A 64-residue minibinder on an aminoglycoside phosphotransferase domain protein

The surface our binder covers is built from helices, strands and the loops between them, and it is largely greasy, with a few acidic side chains and one exposed tryptophan. It belongs to an aminoglycoside phosphotransferase domain-containing protein from Micromonosporaceae. Every structure and every verdict in this talk is computed, not measured, so whether any of these designs really binds is unknown.

Target: MHTGEDYAHPITAAWPARELRALHQGRERVLRAAEAMPRTLAHLDVWPTNLIADGDRTVLIDWAFTGDGALGEDIANLVADSVTDGLIDAALLPEIEEAATAGYLEGLRDGGWRGDPDLVRRAIAACGAAKYSWFGPAVLGRMIRGSKARNAYGRPLDDDAAELERLRGLVELIVRWASEAGEDPR
Starting binder: MDFSPEEIREILAILQRALFLARDSPPEDYGRFTVVLANSEGELHTYEVEVDPDRKEITVRRVS

The two are predicted to dock like this:
């Protein structure tokens, strides 16, 4: 799935394919960066399907994976997984990431945390880049193989173009996270 | 999408406060506490939070 030919496919022409490939090739560095971040109790599976609205309350379910995680890791999971599962329009990602990060930091501060907010933002980027380092290869391979199976015999090619456009905001976020995760902390 | 950006901010503020406080507590200290948050217009909203480790649930309810 991770061939250079996949990145040359016309479906990916609008994507930052070089940056996605570089992230995947360098994934050990971002994994180490994420592991070096401060640790906290994290849910480790926060995303909209685990948030159940029940009248005037919200129930977070399925936190059997709650344990030691990076400060900020839950935000990377929430933001990116919401788009990959089709729950949030990727065009809203900048606003969603800002809101989620602001809420996360507010909650930390209200609970007594007095650390540097920029460290949390870098942790989000490192965790997101690490978790999604396989996104380019995995998504590209699926679309190339799926497009071939559907294109000439009953599926409009613009279904794949619409999917690529739907994911464009997420791809841009992953690339930005990878860039931020590559910077040395001060 | 069922949650607005403002709702996401409020939910995460409550959830992360709950998780951060729980990291310093023995498991037998799980329970109910109150969080007060200001929305983007400066209005204060009060939330009840309950952590139930046996059911693997964190319940958040706005009470004002």
């Amino acid at each position: 799935m991770h061939t250079g030919e996949d990145y040359a496919h016309p479906i990916t022409a609008a994507w930052p394919a070089r940056e996605l490939r570089a992230l995947h090739q360098g994934r050990e560095r971002v994994l180490r960066a994420a592991e070096a971040m401060p640790r906290t109790l994290a849910h480790l599976d926060v995303w909209p399907t685990n948030l159940i609205a029940d009248g005037d309350r919200t129930v977070l379910i399925d936190w059997a994976f709650t344990g030691d995680g990076a400060l900020g890791e839950d935000i990377a999971n929430l933001v990116a997984d919401s788009v990959t599962d089709g729950l949030i329009d990727a065009a809203l990602l900048p606003e969603i990431e800002e809101a989620a990060t602001a809420g996360y930091l507010e909650g930390l501060r209200d609970g007594g945390w007095r650390g540097d907010p920029d460290l949390v933002r870098r942790a989000i980027a490192a965790c997101g880049a690490a978790k999604y380092s396989w996104f380019g290869p995995a998504v590209l391979g699926r679309m190339i193989r799926g497009s071939k199976a559907r294109n000439a015999y009953g599926r409009p090619l613009d279904d794949d173009a619409a999917e690529l456009e739907r994911l464009r905001g997420l791809v841009e976020l992953i690339v930005r996270w990878a860039s931020e995760a590559g910077e040395d902390p001060r | 999408m069922d949650f607005s950006p403002e709702e996401i901010r409020e939910i995460l503020a409550i959830l992360q406060r709950a998780l951060f406080l729980a990291r310093d507590s023995p498991p037998e200290d799980y329970g109910r506490f109150t969080v007060v948050l200001a929305n983007s217009e400066g209005e204060l909203h009060t939330y009840e939070v309950e952590v139930d480790p046996d059911r693997k649930e964190i319940t958040v309810r706005r009470v004002s």

On the target, the oily patch includes Leu41, Ile75, Leu78, Ile96, Ala100 and Leu108. Glu95, Glu106 and Asp110 supply negative charge, Arg57 supplies positive charge, and Trp63 sits in a loop. The binder lays its first helix (helix 1) along the target's helices, and its third strand (strand 3) runs beside target residues 56 to 63. Each variant below is compared with the incumbent, the best design so far, which at first is the starting design.

The first variant carries P53A and V60I. Binder Pro53, in a loop, has no lasting target contact, and Val60, in strand 3, only grazes the target's Arg57 and Thr58. The predicted effect is neutral, and the incumbent stays. Ile60 gains a backbone hydrogen bond with target Val59, while Ala53 still touches nothing. Adding one methylene at position 60 is a small change, which may be why little shifts.

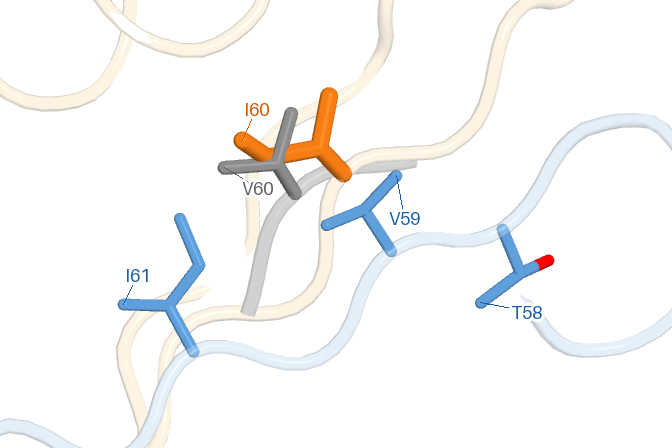
V60I on the binder, old side chain gray and new one orange, beside target residues Thr58, Val59 and Ile61 in blue. Only one of the repeated predictions is pictured each time, with dashes for its possible hydrogen bonds; the text follows the consensus of the predictions, so the two can differ.

Next come A22M, near the end of helix 1, and R61E, in strand 3. Ala22 just reaches target Leu41, and Arg61 sits loosely by the target's Asp56 and Arg57. This pair is predicted to boost binding, and it becomes the incumbent. Met22 now lies against Trp63, and Glu61 rests on Arg57. A longer greasy side chain and a charge opposite to Arg57 both plausibly help, though the two are not separated.

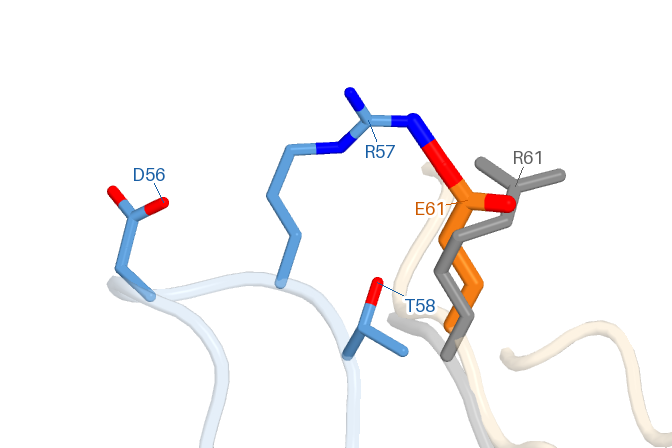
R61E on the binder, with target residues Asp56, Arg57 and Thr58.

E57Q changes a single loop residue. Glu57 leans on target Leu60, and its backbone hydrogen-bonds to Trp63. The substitution is predicted to leave binding about where it was, so it is not kept. Gln57 has only light contact with Ile61 and Trp63. Perhaps the negative charge contributes little here.

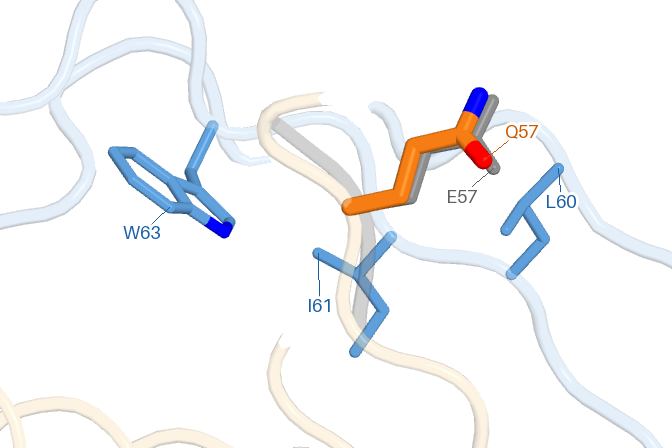
E57Q on the binder, with target residues Leu60, Ile61 and Trp63.

The following variant combines F20D, M22W, Y30I and V51W. In the incumbent, Phe20 on helix 1 covers the target's Leu108, Gly111 and Trp113, while Met22, Tyr30 and Val51 all meet Trp63. The predicted effect is strongly negative, and the incumbent holds. Asp20 retains only a slight touch on Gly111, Ile30 has no lasting contact, and both new tryptophans still meet Trp63. A likely contributor is the charged aspartate facing a greasy patch, but four changes arrive together.

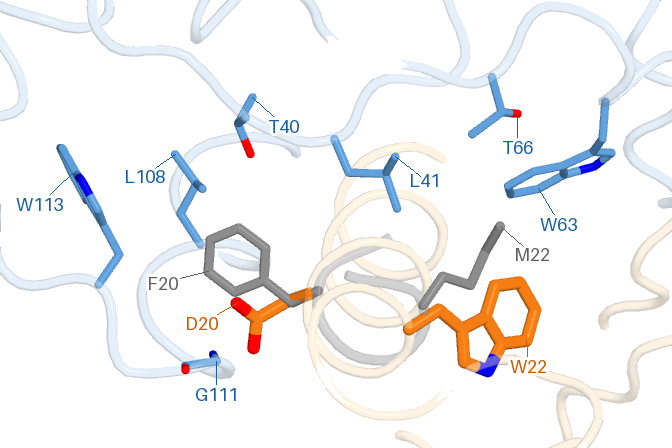
F20D and M22W on the binder, with target residues including Leu41, Trp63, Leu108, Gly111 and Trp113.

Now M1G, M22Q, I58A and E61R. Met1 covers the target's Pro48 and Ile88, Met22 and Ile58 both meet Trp63, Ile58 also pairs through its backbone with Ile61, and Glu61 lies on Arg57. Together these are predicted to diminish binding greatly, and the variant is dropped. The model no longer places the binder reliably, so there are no new contacts to read. Three greasy side chains are shortened or made polar, which probably costs contact, but the shares cannot be divided.

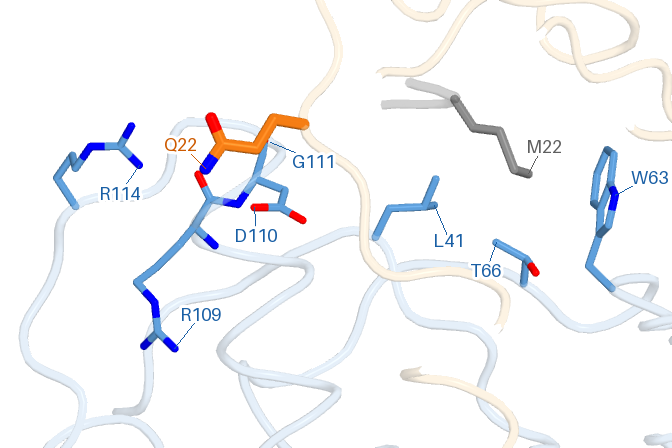
M22Q, laid onto the earlier design's pose, with target residues including Leu41, Trp63 and Thr66.

P5V, R9L, L37A and K56R come next. Pro5 sits on target Glu95. Arg9 covers Ala99, Ala102 and Gly103 and forms a salt bridge with Glu106, which Leu37 also touches. Lys56 meets Trp63 and Ala64, with a backbone hydrogen bond to the former. The predicted effect is negative, and large; the incumbent remains. The binder's placement is again unreliable. Losing the positive charge opposite Glu106 is one plausible cause among four changes.

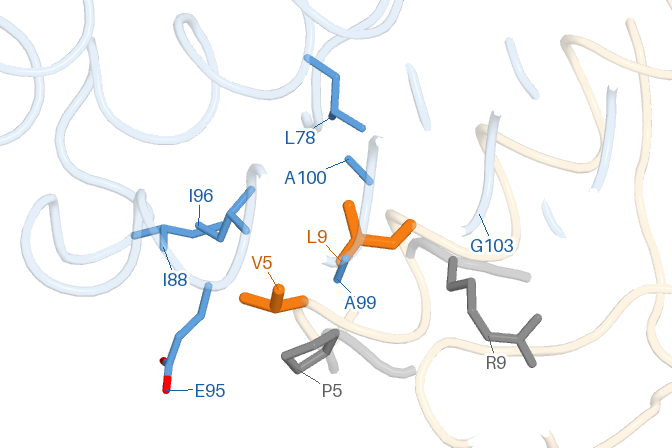
P5V and R9L on the binder, with target residues including Glu95, Ile96, Ala99 and Gly103.

Q16A stands alone. Gln16, mid-helix, lies over the target's Tyr104, Gly107 and Leu108. By itself, the substitution is predicted to diminish binding, and it is set aside. Yet Ala16 meets the same three residues. Elsewhere, Phe3, Pro5 and Ile11 pick up contacts, while Met1 loses Pro48 and Arg23 loses Leu41. The contacts do not clearly explain the result.

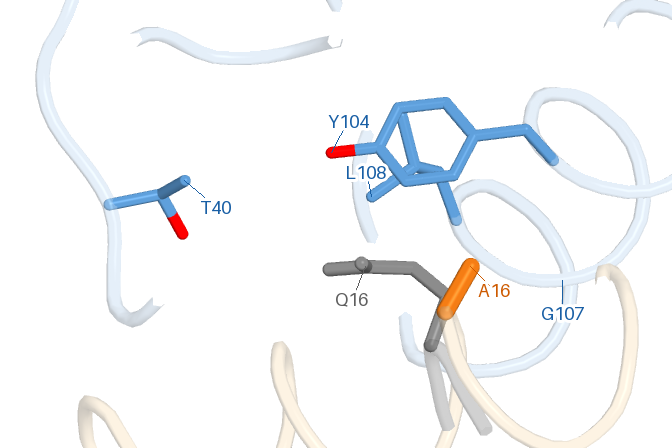
Q16A on the binder, with target residues Thr40, Tyr104, Gly107 and Leu108.

L12R and V60F follow. Leu12 nestles among the target's Ile75, Leu78, Ala100 and Gly103, and Val60 pairs through its backbone with Val59. This variant is predicted to diminish binding severely, so nothing is carried forward. No dependable placement survives. A long, charged arginine is poorly suited to that greasy pocket, although V60F may share the blame.

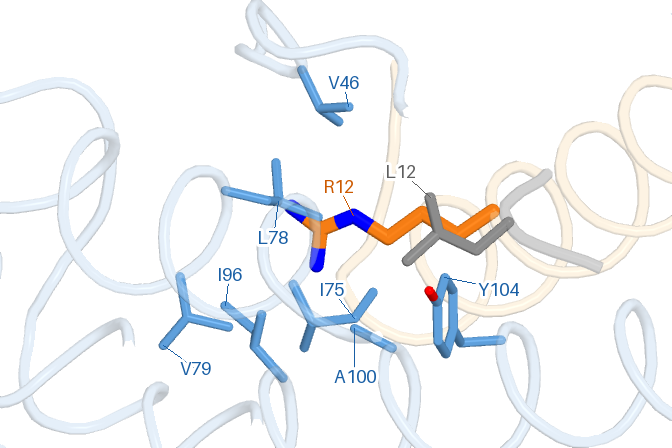
L12R, laid onto the earlier design's pose, with target residues including Ile75, Leu78, Ala100 and Tyr104.

Another foursome is Q16K, R17S, L37D and E57I. Gln16 covers Tyr104, Gly107 and Leu108; Arg17 lies along Asp110; Leu37 touches Glu106; and Glu57 meets Leu60, with its backbone bonded to Trp63. The predicted effect is heavily negative, and the incumbent stands. With no trustworthy placement, new contacts cannot be described. L37D sets a negative charge near Glu106, and R17S removes a positive one near Asp110; either could hurt.

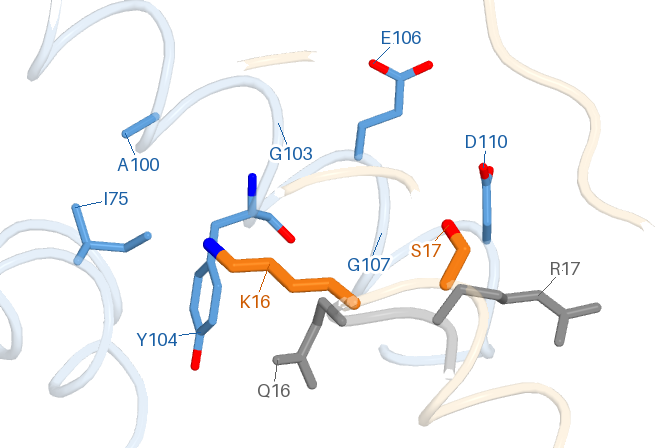
Q16K and R17S, laid onto the earlier design's pose, with target residues including Tyr104, Glu106, Gly107 and Asp110.

L19Q and L37M are tried together. Leu19 on helix 1 rests on the target's Leu41 and Ala42, and Leu37 on strand 1 touches Glu106. A steep drop in binding is predicted, and the pair is discarded. The binder has no reliable position in the model. Glutamine's polar end is a poor match for Leu41 and Ala42, which makes L19Q the likelier culprit, though this is not isolated.

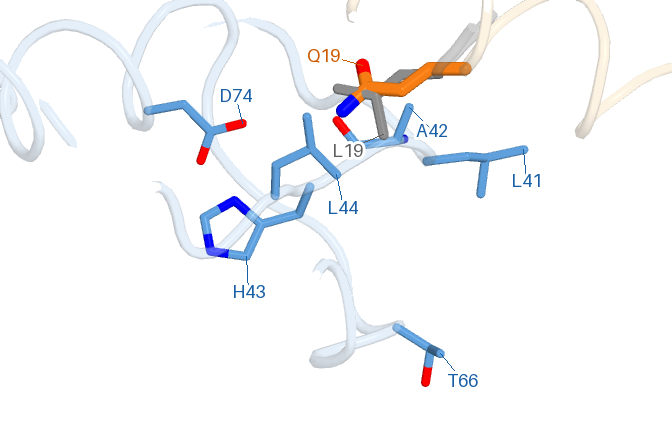
L19Q on the binder, with target residues including Leu41, Ala42 and Thr66.

R9N and I58V form another pair. Arg9 again has its salt bridge with Glu106 and its contacts with Ala99, Ala102 and Gly103; Ile58 covers Trp63 and pairs with Ile61 through the backbone. Binding is predicted to diminish by a wide margin, leaving the incumbent in place. The placement is lost here too. Asparagine is shorter and uncharged, so it cannot replace the salt bridge, and I58V is the milder change.

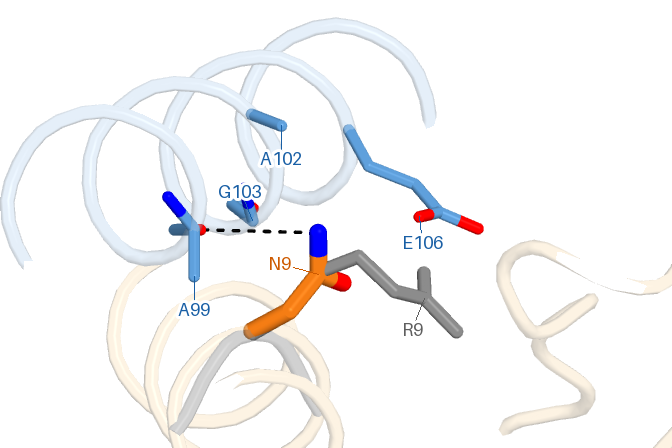
R9N on the binder, with target residues Ala99, Ala102, Gly103 and Glu106.

F20M is a lone substitution. Phe20 covers Leu108, Gly111 and Trp113. It is predicted to boost binding, and the methionine is carried forward. Met20 keeps all three contacts, and Ile11 gains one with Leu51. Methionine is greasy but more flexible than phenylalanine, so it may settle more easily; the contact list alone hardly shows why.

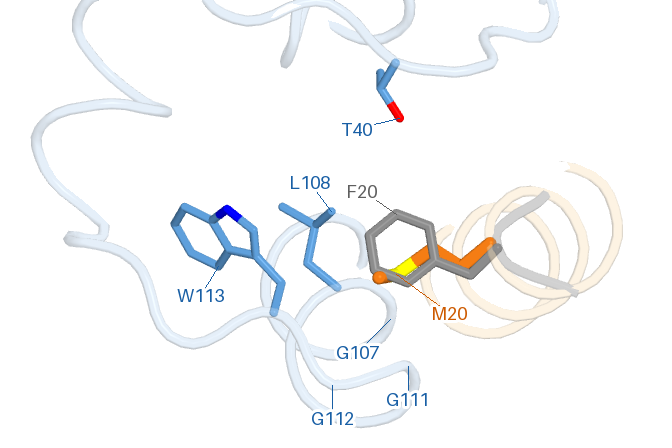
F20M on the binder, with target residues including Leu108, Gly111 and Trp113.

Against this new incumbent come I8L, V51I, V60I and E61R. Ile8 covers Ile96 and Ala100, Val51 meets Trp63, Val60 pairs with Val59 through the backbone, and Glu61 has light contact with Arg57 and Thr58. The predicted effect is neutral, and the variant is not adopted. Leu8 trades Ala100 for Leu78, the other three keep their contacts, and Ile11, Leu12 and Leu15 each lose one. Three of the swaps exchange one greasy side chain for another, which fits a small net change.

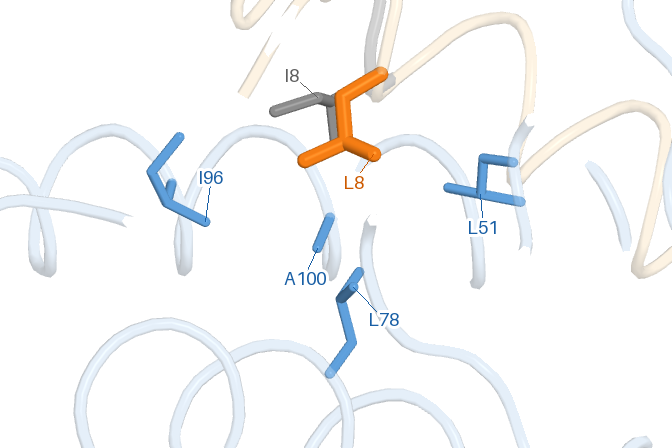
I8L on the binder, with target residues Leu51, Leu78, Ile96 and Ala100.

Q16A returns, now with I58L, T59I and V60I. Gln16 lies over Tyr104, Gly107 and Leu108; Ile58 covers Trp63 and pairs with Ile61; Thr59 makes only passing contact with residues 58 to 60 of the target; Val60 pairs with Val59. The combination is predicted to boost binding and becomes the incumbent. Ala16 keeps its contacts. The backbone partners shift by one residue, Leu58 to Leu60 and Ile60 to Thr58, and Ile59 now sits on Val59. Phe3 and Ile11 also reach Thr58. The greasier strand probably helps, but no single substitution can claim the gain.

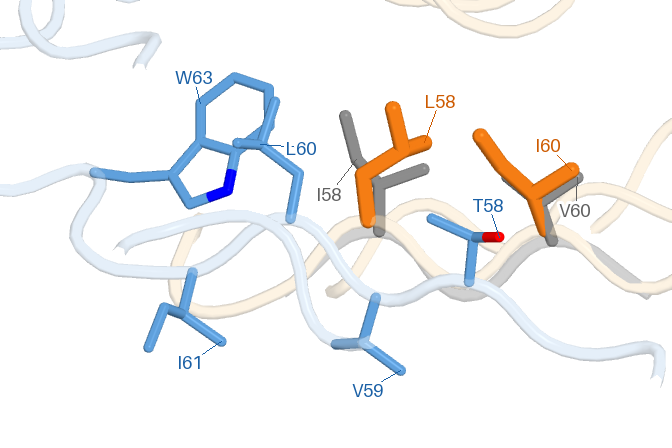
I58L and V60I on the binder, with target residues Thr58, Val59, Leu60, Ile61 and Trp63.

R17L, L19V, L37F and E61P are next. Arg17 lies on Gly107 and Asp110, Leu19 on Leu41, Ala42 and Trp63, Leu37 on Glu106, and Glu61 on Arg57. The predicted effect is negative and large, and all four are rejected. The model gives no dependable placement. R17L gives up a positive charge near Asp110, one plausible loss among several.

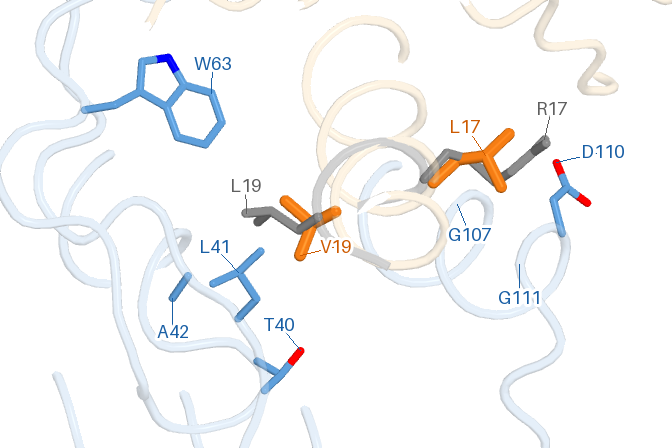
R17L and L19V on the binder, with target residues including Leu41, Ala42, Trp63 and Asp110.

P5F and M20T are paired. Pro5 touches Glu95, and Met20 covers Leu108 and Gly111. Predicted binding holds level, so the incumbent is unchanged. Phe5 spreads over Leu92, Glu95 and Ile96, while Thr20 keeps only a faint touch on Gly111. The larger aromatic may offset what the small threonine gives up.

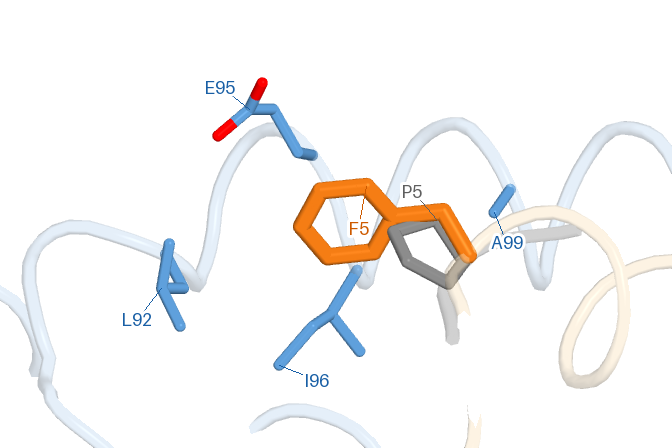
P5F on the binder, with target residues Leu92, Glu95, Ile96 and Ala99.

E57Q reappears alongside L58I. Glu57 rests on Val59; Leu58 covers Leu60 and Trp63 and pairs with Leu60. Once more the predicted effect is neutral, and neither is kept. Gln57 hydrogen-bonds to Asp62, and Ile58 returns to pairing with Ile61 while still covering Trp63. Phe3 and Ile11 move from Thr58 to Val59. Gains and losses seem to balance.

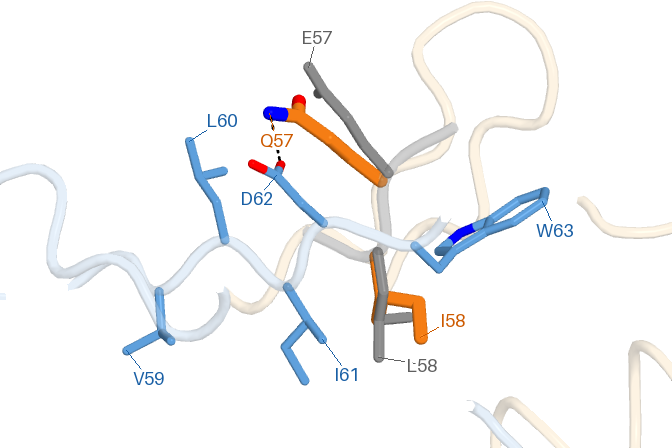
E57Q and L58I on the binder, with target residues Val59, Leu60, Ile61, Asp62 and Trp63.

Then R9K, L58I, I59S and I60V. Arg9 covers Ala99 and Gly103 and bridges to Glu106; Leu58 covers Leu60 and Trp63; Ile59 sits on Val59; Ile60 pairs with Thr58 and rests on it. The set is predicted to diminish binding, and the incumbent survives. Lys9 keeps its greasy neighbors but shows no salt bridge, Ser59 has little contact, and Val60 pairs with Val59 again. The smaller, more polar strand may weaken the fit, but the loss at position 9 is mixed in.

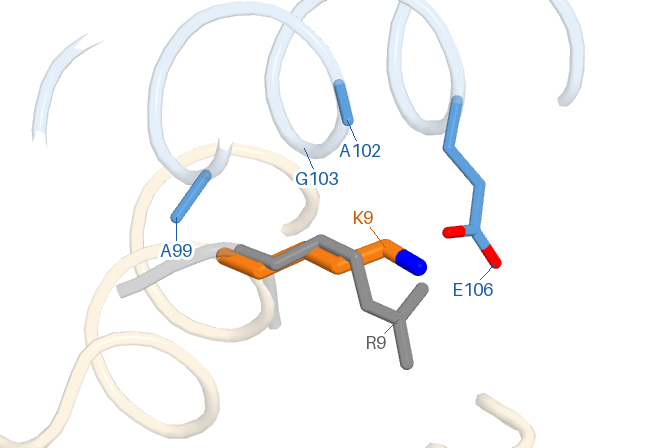
R9K on the binder, with target residues Ala99, Ala102, Gly103 and Glu106.

That closes the series. The overall best is the incumbent that first brought Q16A, I58L, T59I and V60I together, on top of A22M, R61E and F20M. Its predicted gain over the starting design is large.

Best binder: MDFSPEEIREILAILARALMLMRDSPPEDYGRFTVVLANSEGELHTYEVEVDPDRKELIIERVS

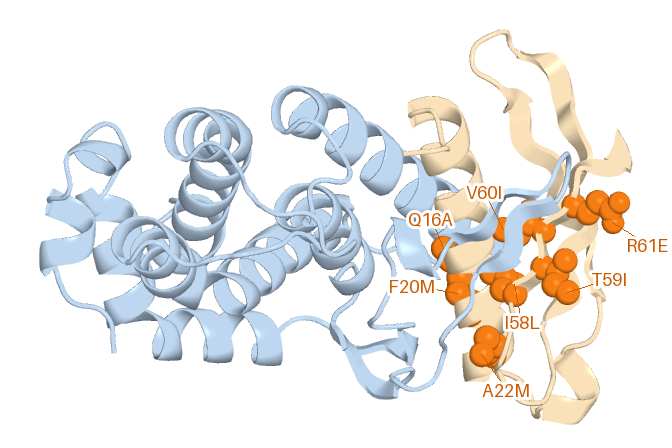
The whole complex, target pale blue and binder pale orange, with the side chains that differ from the start as orange spheres.

What does this target want from a binder? On helix 1, the predictions favor greasy side chains at positions 12, 19, 20 and 22, facing the target's oily helices, Leu41 and Trp63. Charged or polar replacements there appear only in variants with large predicted losses, mostly in company; the exception is threonine at 20, which came out level beside P5F. They also favor arginine at 9, near Glu106, and at 17, near Asp110. Every replacement at either position came with a predicted loss, though never alone. Position 16 depends on context: alanine looks harmful by itself, yet belongs to the best combination.

Leu37, by Glu106, is best left alone, since all its replacements sit in heavily losing sets. In strand 3, the predictions favor leucine, isoleucine and isoleucine at 58, 59 and 60 as a group, with backbone pairing to the target's strand. Glutamate at 61 suits Arg57, but more weakly, because arginine there was once tolerated. Position 57 accepts glutamine without clear gain or harm. Above all, avoid placing charge against the greasy patch, or removing the positive charges that face the target's acids.